# Antibody Fv design against a pentapeptide repeat-containing protein

## The starting design

The starting design is an antibody Fv whose heavy-chain loops sit against loops near the N-terminus of the target, a pentapeptide repeat-containing protein from Gammaproteobacteria (the sequence may be a single domain of it). All structures and binding outcomes here are computational estimates, and none has been measured.

Target sequence: SDLAGGDFRGLDLRLLDAARVDFSDAYFRGADLRGVDLREARLEGASLAHAQISGTYFPLRLAPDEIRMSVNFGTRLRYLPEP

Starting design: VH: EVKLVESGGGLVKPGGSLKLSCAASGFSIQYHWMSWIRQTPEKRLEWVATINNKDGTTYYPDSVKGRFTISKDNARNTLYLQMSSLRSGDTALYYCTRDYFETRRMAVWGQGTTVTVSS VL: DVLMTQTPLSLPVSLGDQASISCRSSQSLLDSDGDNFLEWYLQKPGQSPKLLIYKASNRHSGVPDRFSGSGSGTDFTLKISRVEAEDLGVYYCFQSYQYPRTFGSGTKLEIK

Predicted complex (target, then binder):
């Protein structure tokens, strides 16, 4: 599913099946993502400002520092370069 | 594949009413801001309406405020534009768009449906 | 309302030329975070408009790197480094910083 640019502010997403969903540039301010498996989702450019991410699985190309910066400050996620 | 398909356009006399539909596929409209944009016969592009998916707030320019209503039905995955008190100046090709939050850039457009207001 | 003035209205080119299109807004489009809420769209004949550039300088996914946007505040420019046949059409600038959201009048890029 293609949900690029979506507005997910404040939503409870804990039951979300995110496999192969495109969340590019999506905005998750305050969303509840606890336990969600995002490893097969696309998140480039998404913002996680103040999202709840305990137990959330992220794609390997997103560095932990990028995720932490996005949660704390709302920065847009950037993937590590491909090898 | 993300698609938007407009329908419901046609020929209508001044003062008449018309309801446009925009059927969405490949995504759920409940998560996106959406808009209507029209293109006049002189090829000018004009913003007509926007709806906020979170709280349903609607926005219009003065030229259509009070005459046009944007709405959506999440269950049918369809956006609507109800037009009333139509004038010759409303003659245009009407597009629906899927907008990003928070820049509201219009990344997906339909092909449009033509409204002609003529005596 | 924010008025968007584009120049030139018509821009004849040869294929391979560099092209430059200006857009001026009557009010600043720069927000407190340093983002300019200015976009560029291309409408090819018989097609719907297509997003090229957002926030003045960011290319939308899939847009070739020969397109670049620049400018800030009230003055913005779209450049095409080497015009190809598929680039011909009408270019519109657009602001969504203030309601009503408004377009420029368009610049037609066409063959000499």
């Amino acid at each position: 599913s293609d949900l690029a640019g979506g507005d997910f502010r404040g939503l409870d997403l804990r039951l979300l099946d995110a496999a192969r969903v495109d969340f590019s540039d999506a905005y998750f301010r305050g969303a509840d993502l606890r336990g969600v498996d995002l490893r097969e989702a696309r998140l480039e450019g998404a913002s996680l400002a103040h999202a709840q991410i305990s137990g959330t699985y992220f794609p390997l190309r997103l560095a932990p520092d990028e995720i932490r910066m996005s949660v704390n400050f709302g920065t847009r996620l950037r993937y590590l370069p491909e090898p | 594949e993300v698609k938007l398909v407009e329908s419901g356009g046609g020929l209508v006399k001044p003062g008449g009413s018309l309801k446009l539909s925009c059927a969405a596929s490949g995504f759920s409209i409940q998560y996106h801001w959406m808009s209507w944009i029209r293109q006049t016969p002189e090829k000018r592009l004009e913003w007509v309406a926007t709806i906020n998916n979170k709280d349903g707030t609607t926005y219009y320019p003065d030229s259509v405020k009070g005459r046009f209503t944007i709405s959506k039905d999440n269950a049918r995955n369809t956006l609507y534009l109800q037009m009333s008190s139509l004038r010759s100046g409303d003659t245009a090709l009407y597009y629906c768009t899927r907008d990003y939050f928070e820049t509201r850039r219009m990344a997906v457009w339909g092909q449009g449906t033509t409204v002609t207001v003529s005596s | 309302d924010v008025l968007m003035t584009q120049t030139p209205l018509s821009l004849p080119v040869s294929l391979g030329d560099q092209a430059s299109i200006s857009c001026r807004s009557s009010q600043s489009l720069l927000d407190s975070d340093g983002d300019n809420f200015l976009e560029w769209y291309l409408q090819k004949p018989g097609q719907s408009p297509k997003l090229l550039i957002y926030k003045a300088s960011n290319r939308h996914s899939g847009v070739p790197d020969r397109f670049s946007g620049s400018g800030s505040g009230t003055d913005f420019t779209l450049k095409i480094s080497r015009v190809e046949a598929e680039d011909l059409g009408v270019y519109y600038c657009f602001q969504s910083y203030q309601y009503p959201r408004t377009f420029g009048s368009g610049t037609k890029l066409e063959i000499k």

Residues are numbered sequentially along each chain, not by an antibody numbering scheme.

Heavy-chain Tyr31, His32 and Trp33 in CDR-H1, with Asn53 and Lys54 in CDR-H2, follow the target from Leu3 to Leu11, often hydrogen bonding to its backbone. In CDR-H3, Tyr100 and Phe101 lie around target Gly5, while Arg98, Glu102 and Arg105 form salt bridges with target Asp2, Arg76 and Asp25, respectively. Heavy-chain framework Val2 also touches target Asp2.

Each mutant is built on the running best, initially this design, and compared with it.

## Heavy-chain His32Gly

Heavy-chain His32 rests against target Leu3 and Gly6 and hydrogen bonds to the backbone of Ala4 and Gly6. The His32Gly mutant is predicted to bind far less strongly, and it is set aside.

The model cannot place this mutant on the target with confidence. Glycine has no side chain to supply the ring's packing or hydrogen bonds, and its flexibility may also loosen CDR-H1.

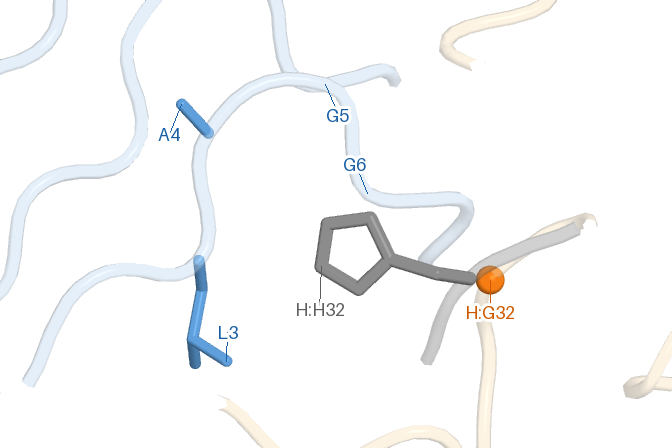
Heavy-chain His32Gly, laid onto the earlier design's pose beside target Leu3, Ala4, Gly5 and Gly6, with the old side chain gray, the new residue orange and the target's residues blue. These views use one predicted model apiece and draw its polar contacts as dashes; the description keeps to bonds found in a majority of the models.

## Heavy-chain Tyr100Ser

Heavy-chain Tyr100 lies against target Ala4, Gly5 and Asp25. The Tyr100Ser mutant is expected to bind the target much less tightly than the running best, so tyrosine stays.

No reliable binding geometry emerges. Alanine and glycine leave the target's backbone exposed, a surface that a flat ring covers well. Serine retains a hydroxyl but is probably too small to cover it.

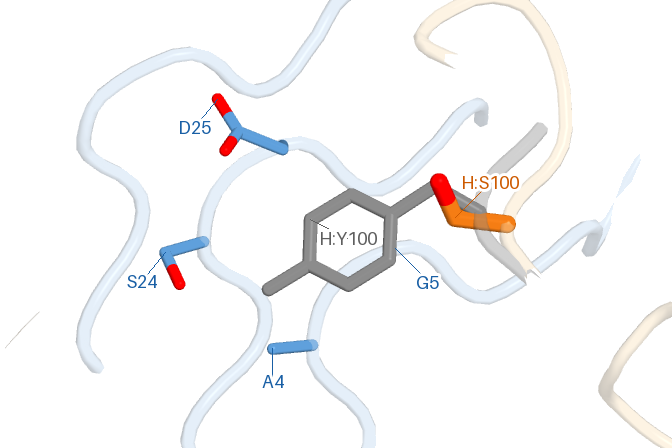
Heavy-chain Tyr100Ser with target Ala4, Gly5, Ser24 and Asp25.

## Heavy-chain Tyr31Thr

Heavy-chain Tyr31 contacts the hydrophobic target residues Leu3, Phe8 and Leu11, and its backbone hydrogen bonds to that of Asp7. Introduced into this binder, Tyr31Thr is a predicted setback for binding and is not kept.

Thr31 preserves the backbone bond and the Phe8 contact but reaches neither leucine. Heavy-chain Asn53 also loses its bond to target Asp7, and light-chain Lys55 comes close to the like-charged target Arg76. The likeliest cause is that a short side chain leaves much of the hydrophobic patch uncovered.

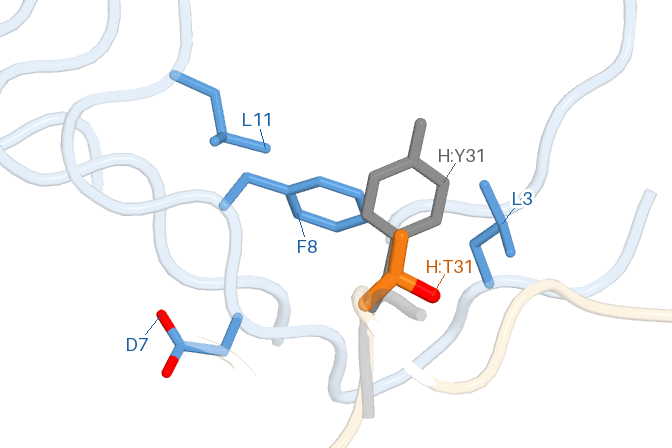
Heavy-chain Tyr31Thr with target Leu3, Asp7, Phe8 and Leu11.

## Heavy-chain Asn53Phe

Heavy-chain Asn53 hydrogen bonds to the backbone of target Asp7. When Asn53Phe is introduced into the running best, predicted binding declines sharply, and the substitution is dropped.

The position of this mutant on the target is uncertain. A phenyl ring cannot replace the amide's hydrogen bond, and it may be too bulky to sit so near the target's backbone.

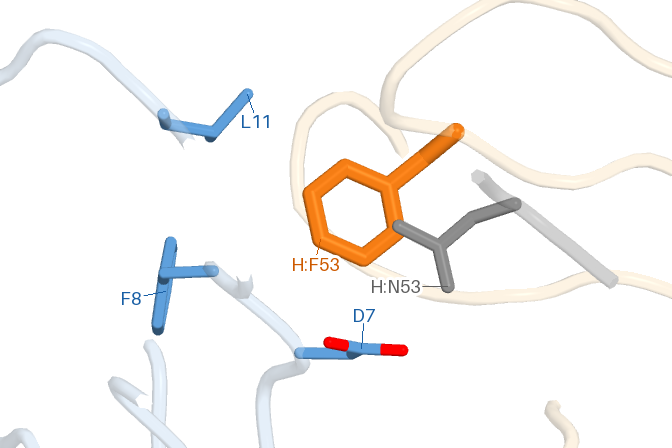
Heavy-chain Asn53Phe with target Asp7, Phe8 and Leu11.

## Heavy-chain Phe101His

Heavy-chain Phe101 makes a backbone-to-backbone hydrogen bond with target Gly5 and nestles against Asp7, Arg9 and Tyr27. With Phe101His installed, the Fv is expected to prove an inferior binder, so phenylalanine remains.

His101 keeps all of these contacts and adds a hydrogen bond to target Arg9, so the contacts alone do not explain the result. Possibly the larger, less polar phenyl ring fits better against arginine and tyrosine, while histidine pays more to shed its water than the new bond returns.

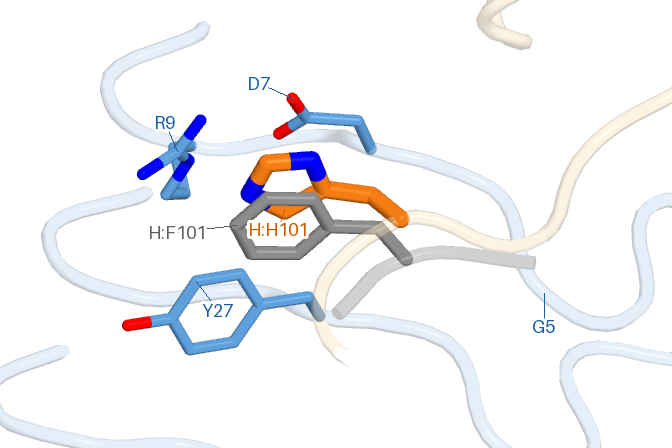
Heavy-chain Phe101His with target Gly5, Asp7, Arg9 and Tyr27.

## Heavy-chain Lys54Asn

Heavy-chain Lys54 leans on target Asp7 and Arg9 and hydrogen bonds to the Arg9 backbone. The Lys54Asn mutant is predicted to bind more strongly, and it becomes the running best.

Asn54 retains the Asp7 contact and the hydrogen bond but no longer packs against Arg9. A short, neutral amide plausibly does the useful work without holding a flexible, positively charged side chain beside the target's arginine.

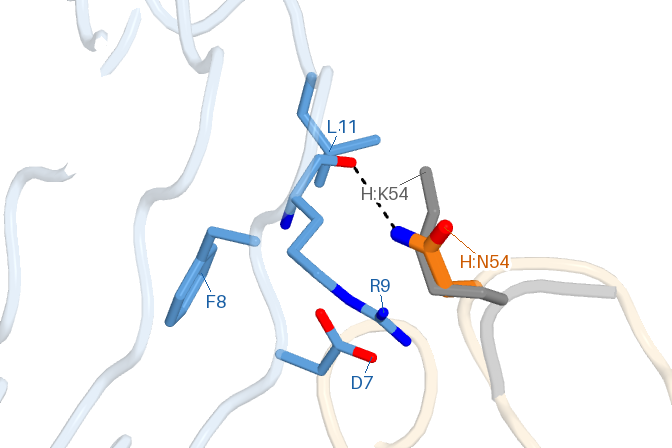
Heavy-chain Lys54Asn with target Asp7, Phe8, Arg9 and Leu11.

## Heavy-chain Tyr100Thr

The running best, now carrying Asn54, still has heavy-chain Tyr100 covering target Ala4, Gly5 and Asp25. The Tyr100Thr mutant is expected to bind far less tightly than the running best and is discarded.

Thr100 touches only Gly5. Elsewhere, heavy-chain Val2 leaves target Asp2, heavy-chain His32 and Arg98 lose their bonds to the backbone of target Gly6 and Ala4, respectively, and light-chain Lys55 approaches the positive target Arg76. Together with the serine result, this suggests that the ring both covers its own patch and seats the target for neighboring residues.

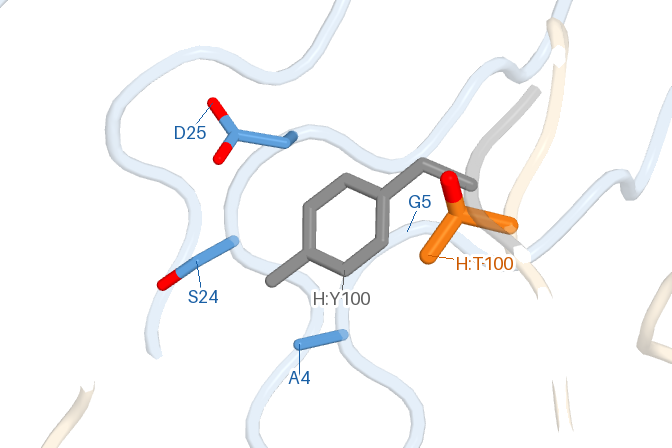
Heavy-chain Tyr100Thr with target Ala4, Gly5, Ser24 and Asp25.

## Light-chain Gln98Glu

Light-chain Gln98, in CDR-L3, has no consistent contact with the target. In this binder, Gln98Glu is computed to be roughly neutral for binding, and the running best keeps glutamine.

Glu98 does not engage the target either. The side chain keeps its size, and its new negative charge is presumably too distant to matter.

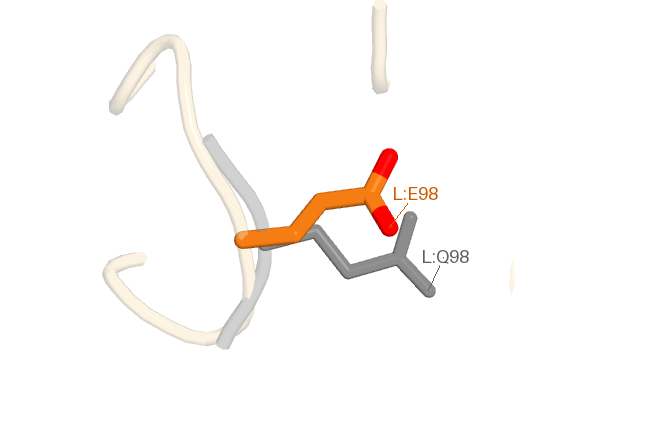
Light-chain Gln98Glu, with no target residue close enough to be drawn.

## Heavy-chain Tyr31Val

Heavy-chain Tyr31 spans target Leu3, Phe8 and Leu11 while bonding to Asp7 through its backbone. When Tyr31Val enters the running best, modelled binding declines steeply, so it is not carried forward.

Like threonine, Val31 holds the backbone bond and touches Phe8 but misses both leucines. Heavy-chain His32 loses its bond to target Gly6, and the bond to the target Asp7 backbone passes from heavy-chain Asn53 to Asn54. Hydrophobic character apparently cannot make up for the lost reach.

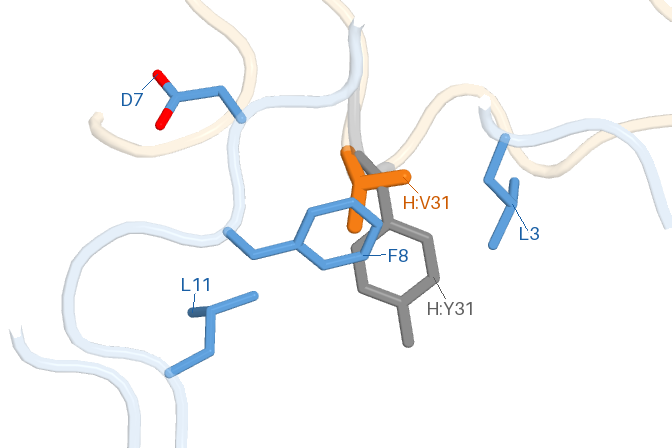
Heavy-chain Tyr31Val with target Leu3, Asp7, Phe8 and Leu11.

## Heavy-chain Tyr31Ile

Here isoleucine replaces the heavy-chain Tyr31 ring that covers target Leu3, Phe8 and Leu11. With Tyr31Ile installed, the Fv is predicted to be a much poorer binder, and tyrosine is retained.

The model finds no dependable placement for it. Threonine, valine and isoleucine all branch next to the backbone and lack a broad, flat face. The patch therefore seems to favor tyrosine's length and shape, although these mutants cannot separate loss of the ring from the effect of branching.

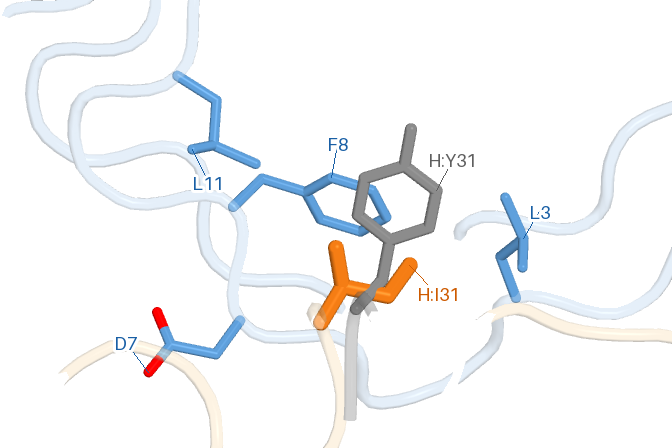
Heavy-chain Tyr31Ile with target Leu3, Asp7, Phe8 and Leu11.

## Heavy-chain Asn53Tyr

Tyrosine replaces heavy-chain Asn53, the amide that bonds to the target Asp7 backbone. The Asn53Tyr mutant is computed to bind much less strongly and is left behind.

As with phenylalanine, the complex cannot be modelled with confidence. Tyrosine can hydrogen bond, but its hydroxyl lies at the far end of a large ring, probably well beyond the spot the amide occupies.

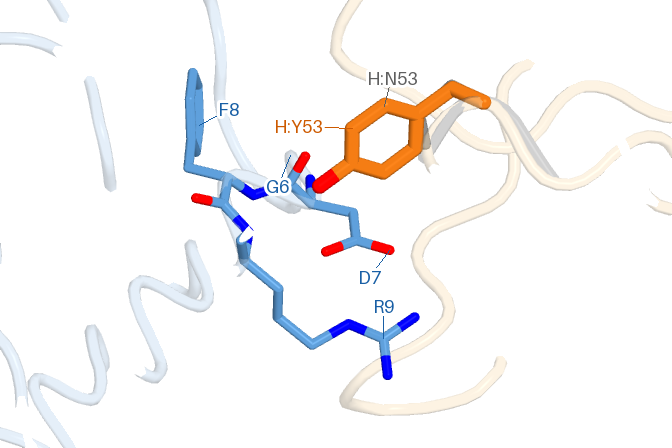
Heavy-chain Asn53Tyr, laid onto the earlier design's pose, with target Gly6, Asp7, Phe8 and Arg9.

## Heavy-chain Asp99Leu

Heavy-chain Asp99, in CDR-H3, only grazes target Gly5. The Asp99Leu mutant is expected to bind the target more tightly than the running best, and it takes over that role with Asn54 still in place.

Leu99 also just brushes Gly5, so direct contacts do not account for the gain. Leucine may steady the loop that presents heavy-chain Arg98, Tyr100 and Phe101, or it may help to remove a negative charge from a binder facing target Asp7 and Asp25.

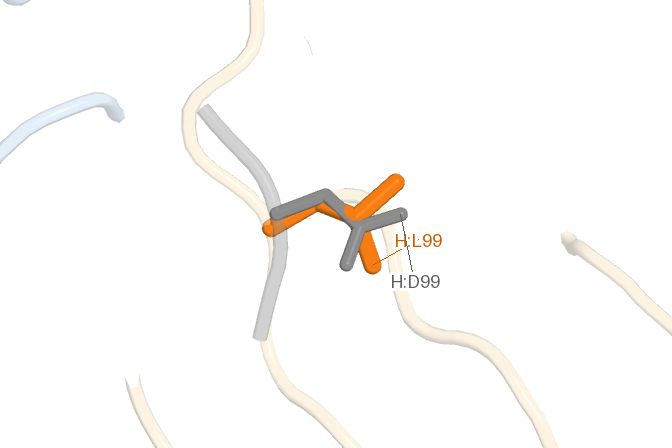
Heavy-chain Asp99Leu, with no target residue near enough to be drawn.

## Heavy-chain Asn54Arg

Heavy-chain Asn54 touches target Asp7 and hydrogen bonds to the Arg9 backbone. Introduced into this binder, Asn54Arg is an expected setback for binding, so asparagine stays.

Arg54 keeps both interactions and also reaches target Leu11. However, it restores a long, positive side chain near target Arg9. Lysine and arginine both trail asparagine here, which suggests that repulsion or flexibility costs more than their extra contact provides.

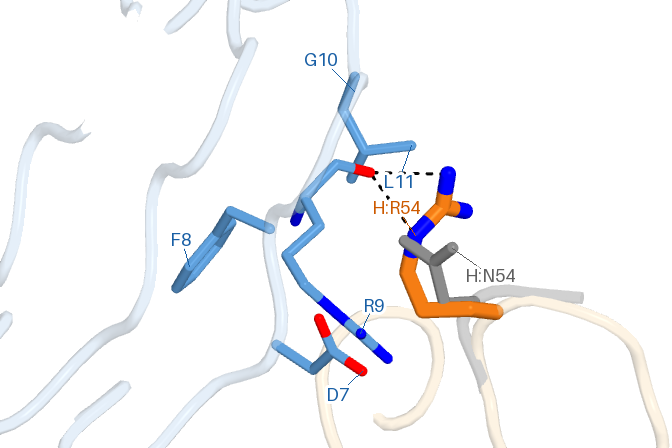
Heavy-chain Asn54Arg with target Asp7, Phe8, Arg9, Gly10 and Leu11.

## Heavy-chain Asn53Leu

Leucine, similar in shape but nonpolar, replaces heavy-chain Asn53 at its hydrogen bond to the target Asp7 backbone. When Asn53Leu is introduced into the running best, computed binding declines, and the substitution is not adopted.

Leu53 makes no lasting contact with the target. Heavy-chain Asn54 picks up a bond to the Asp7 backbone, but this apparently does not compensate. The result points to a role for the polar amide as well as for compact size.

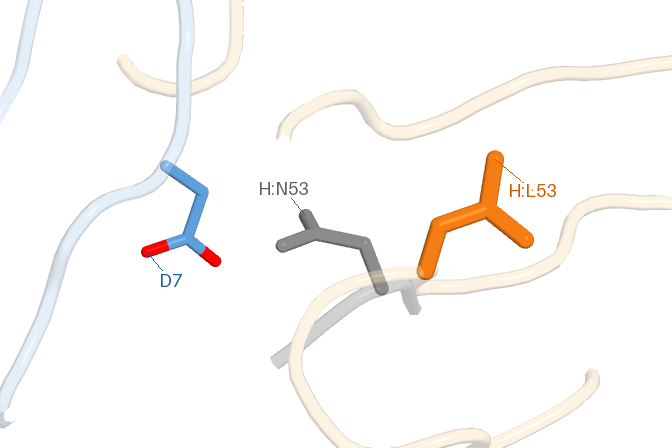
Heavy-chain Asn53Leu with target Asp7.

## Heavy-chain Asn53His

Histidine, a small polar ring, replaces heavy-chain Asn53 opposite its bonding partner, the target Asp7 backbone. With Asn53His installed, the Fv is predicted to prove an inferior binder, and the running best is unchanged.

His53 maintains the hydrogen bond and also presses against Asp7, but heavy-chain Asn54 loses its packing with that residue. The ring may crowd its neighbor. Across the substitutions at this position, the site seems to need both a hydrogen-bonding group and little bulk, a combination asparagine supplies best.

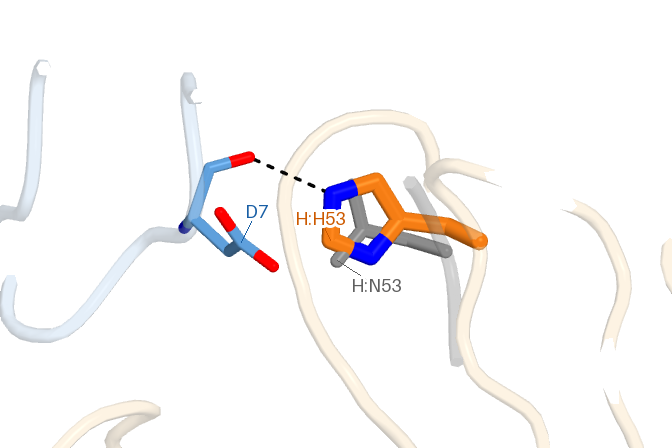
Heavy-chain Asn53His with target Asp7.

## Heavy-chain Arg98Glu

Heavy-chain Arg98 forms a salt bridge with target Asp2 and hydrogen bonds to the backbone of Asp2 and Ala4. The Arg98Glu mutant is predicted to bind far less strongly and is not kept.

No trustworthy arrangement of the complex is found. Glutamate cannot donate hydrogen bonds to backbone carbonyls as arginine does, and it likely turns the attraction to Asp2 into repulsion.

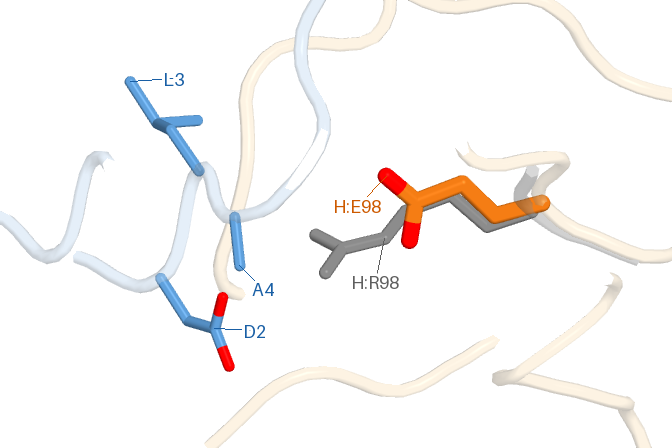
Heavy-chain Arg98Glu, laid onto the earlier design's pose, with target Asp2, Leu3 and Ala4.

## The final design

The best design overall carries heavy-chain Lys54Asn and Asp99Leu. It is predicted to bind far better than the starting design, and its interface is modelled with confidence.

Final design: VH: EVKLVESGGGLVKPGGSLKLSCAASGFSIQYHWMSWIRQTPEKRLEWVATINNNDGTTYYPDSVKGRFTISKDNARNTLYLQMSSLRSGDTALYYCTRLYFETRRMAVWGQGTTVTVSS VL: DVLMTQTPLSLPVSLGDQASISCRSSQSLLDSDGDNFLEWYLQKPGQSPKLLIYKASNRHSGVPDRFSGSGSGTDFTLKISRVEAEDLGVYYCFQSYQYPRTFGSGTKLEIK

Most of the original contacts persist. Heavy-chain Gly26 now makes a backbone-to-backbone hydrogen bond with target Asp2, and heavy-chain Trp33 packs against target Asp7 as well as bonding to it. Heavy-chain His32 keeps its bond to target Ala4 but not the one to Gly6.

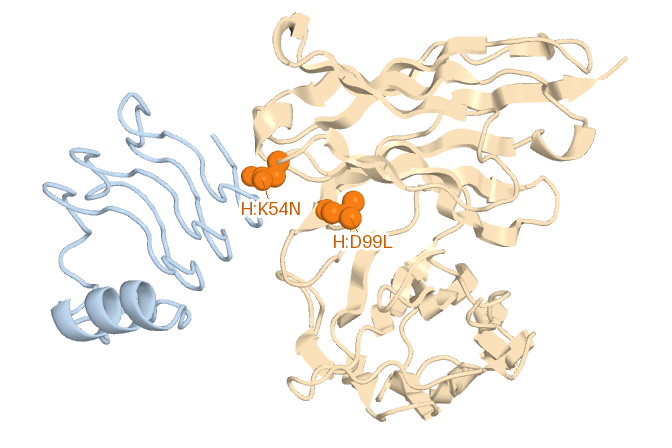
The whole final complex, with the target pale blue, the binder pale orange and the side chains that differ from the start shown as orange spheres.

## What this target wants from a binder

The predictions favor heavy-chain rings over the target's loops: Tyr31 across target Leu3, Phe8 and Leu11, His32 along Leu3 to Gly6, Tyr100 over Ala4, Gly5 and Asp25, and Phe101 against Asp7, Arg9 and Tyr27. Beside the target backbone at Asp7 and Arg9, they favor small, neutral amides at heavy-chain positions 53 and 54.

They also favor heavy-chain Arg98 opposite target Asp2, and leucine over aspartate at heavy-chain position 99, probably for an indirect reason. Heavy-chain Trp33 and the salt bridges of Glu102 and Arg105 are present in both the starting and final models, but no mutant tests them.

The substitutions to avoid, according to the predictions, are small or branched residues in place of the rings, histidine at heavy-chain position 101, bulky or nonpolar residues at 53, long positive side chains at 54 and a negative charge at 98. An added contact alone does not ensure better predicted binding.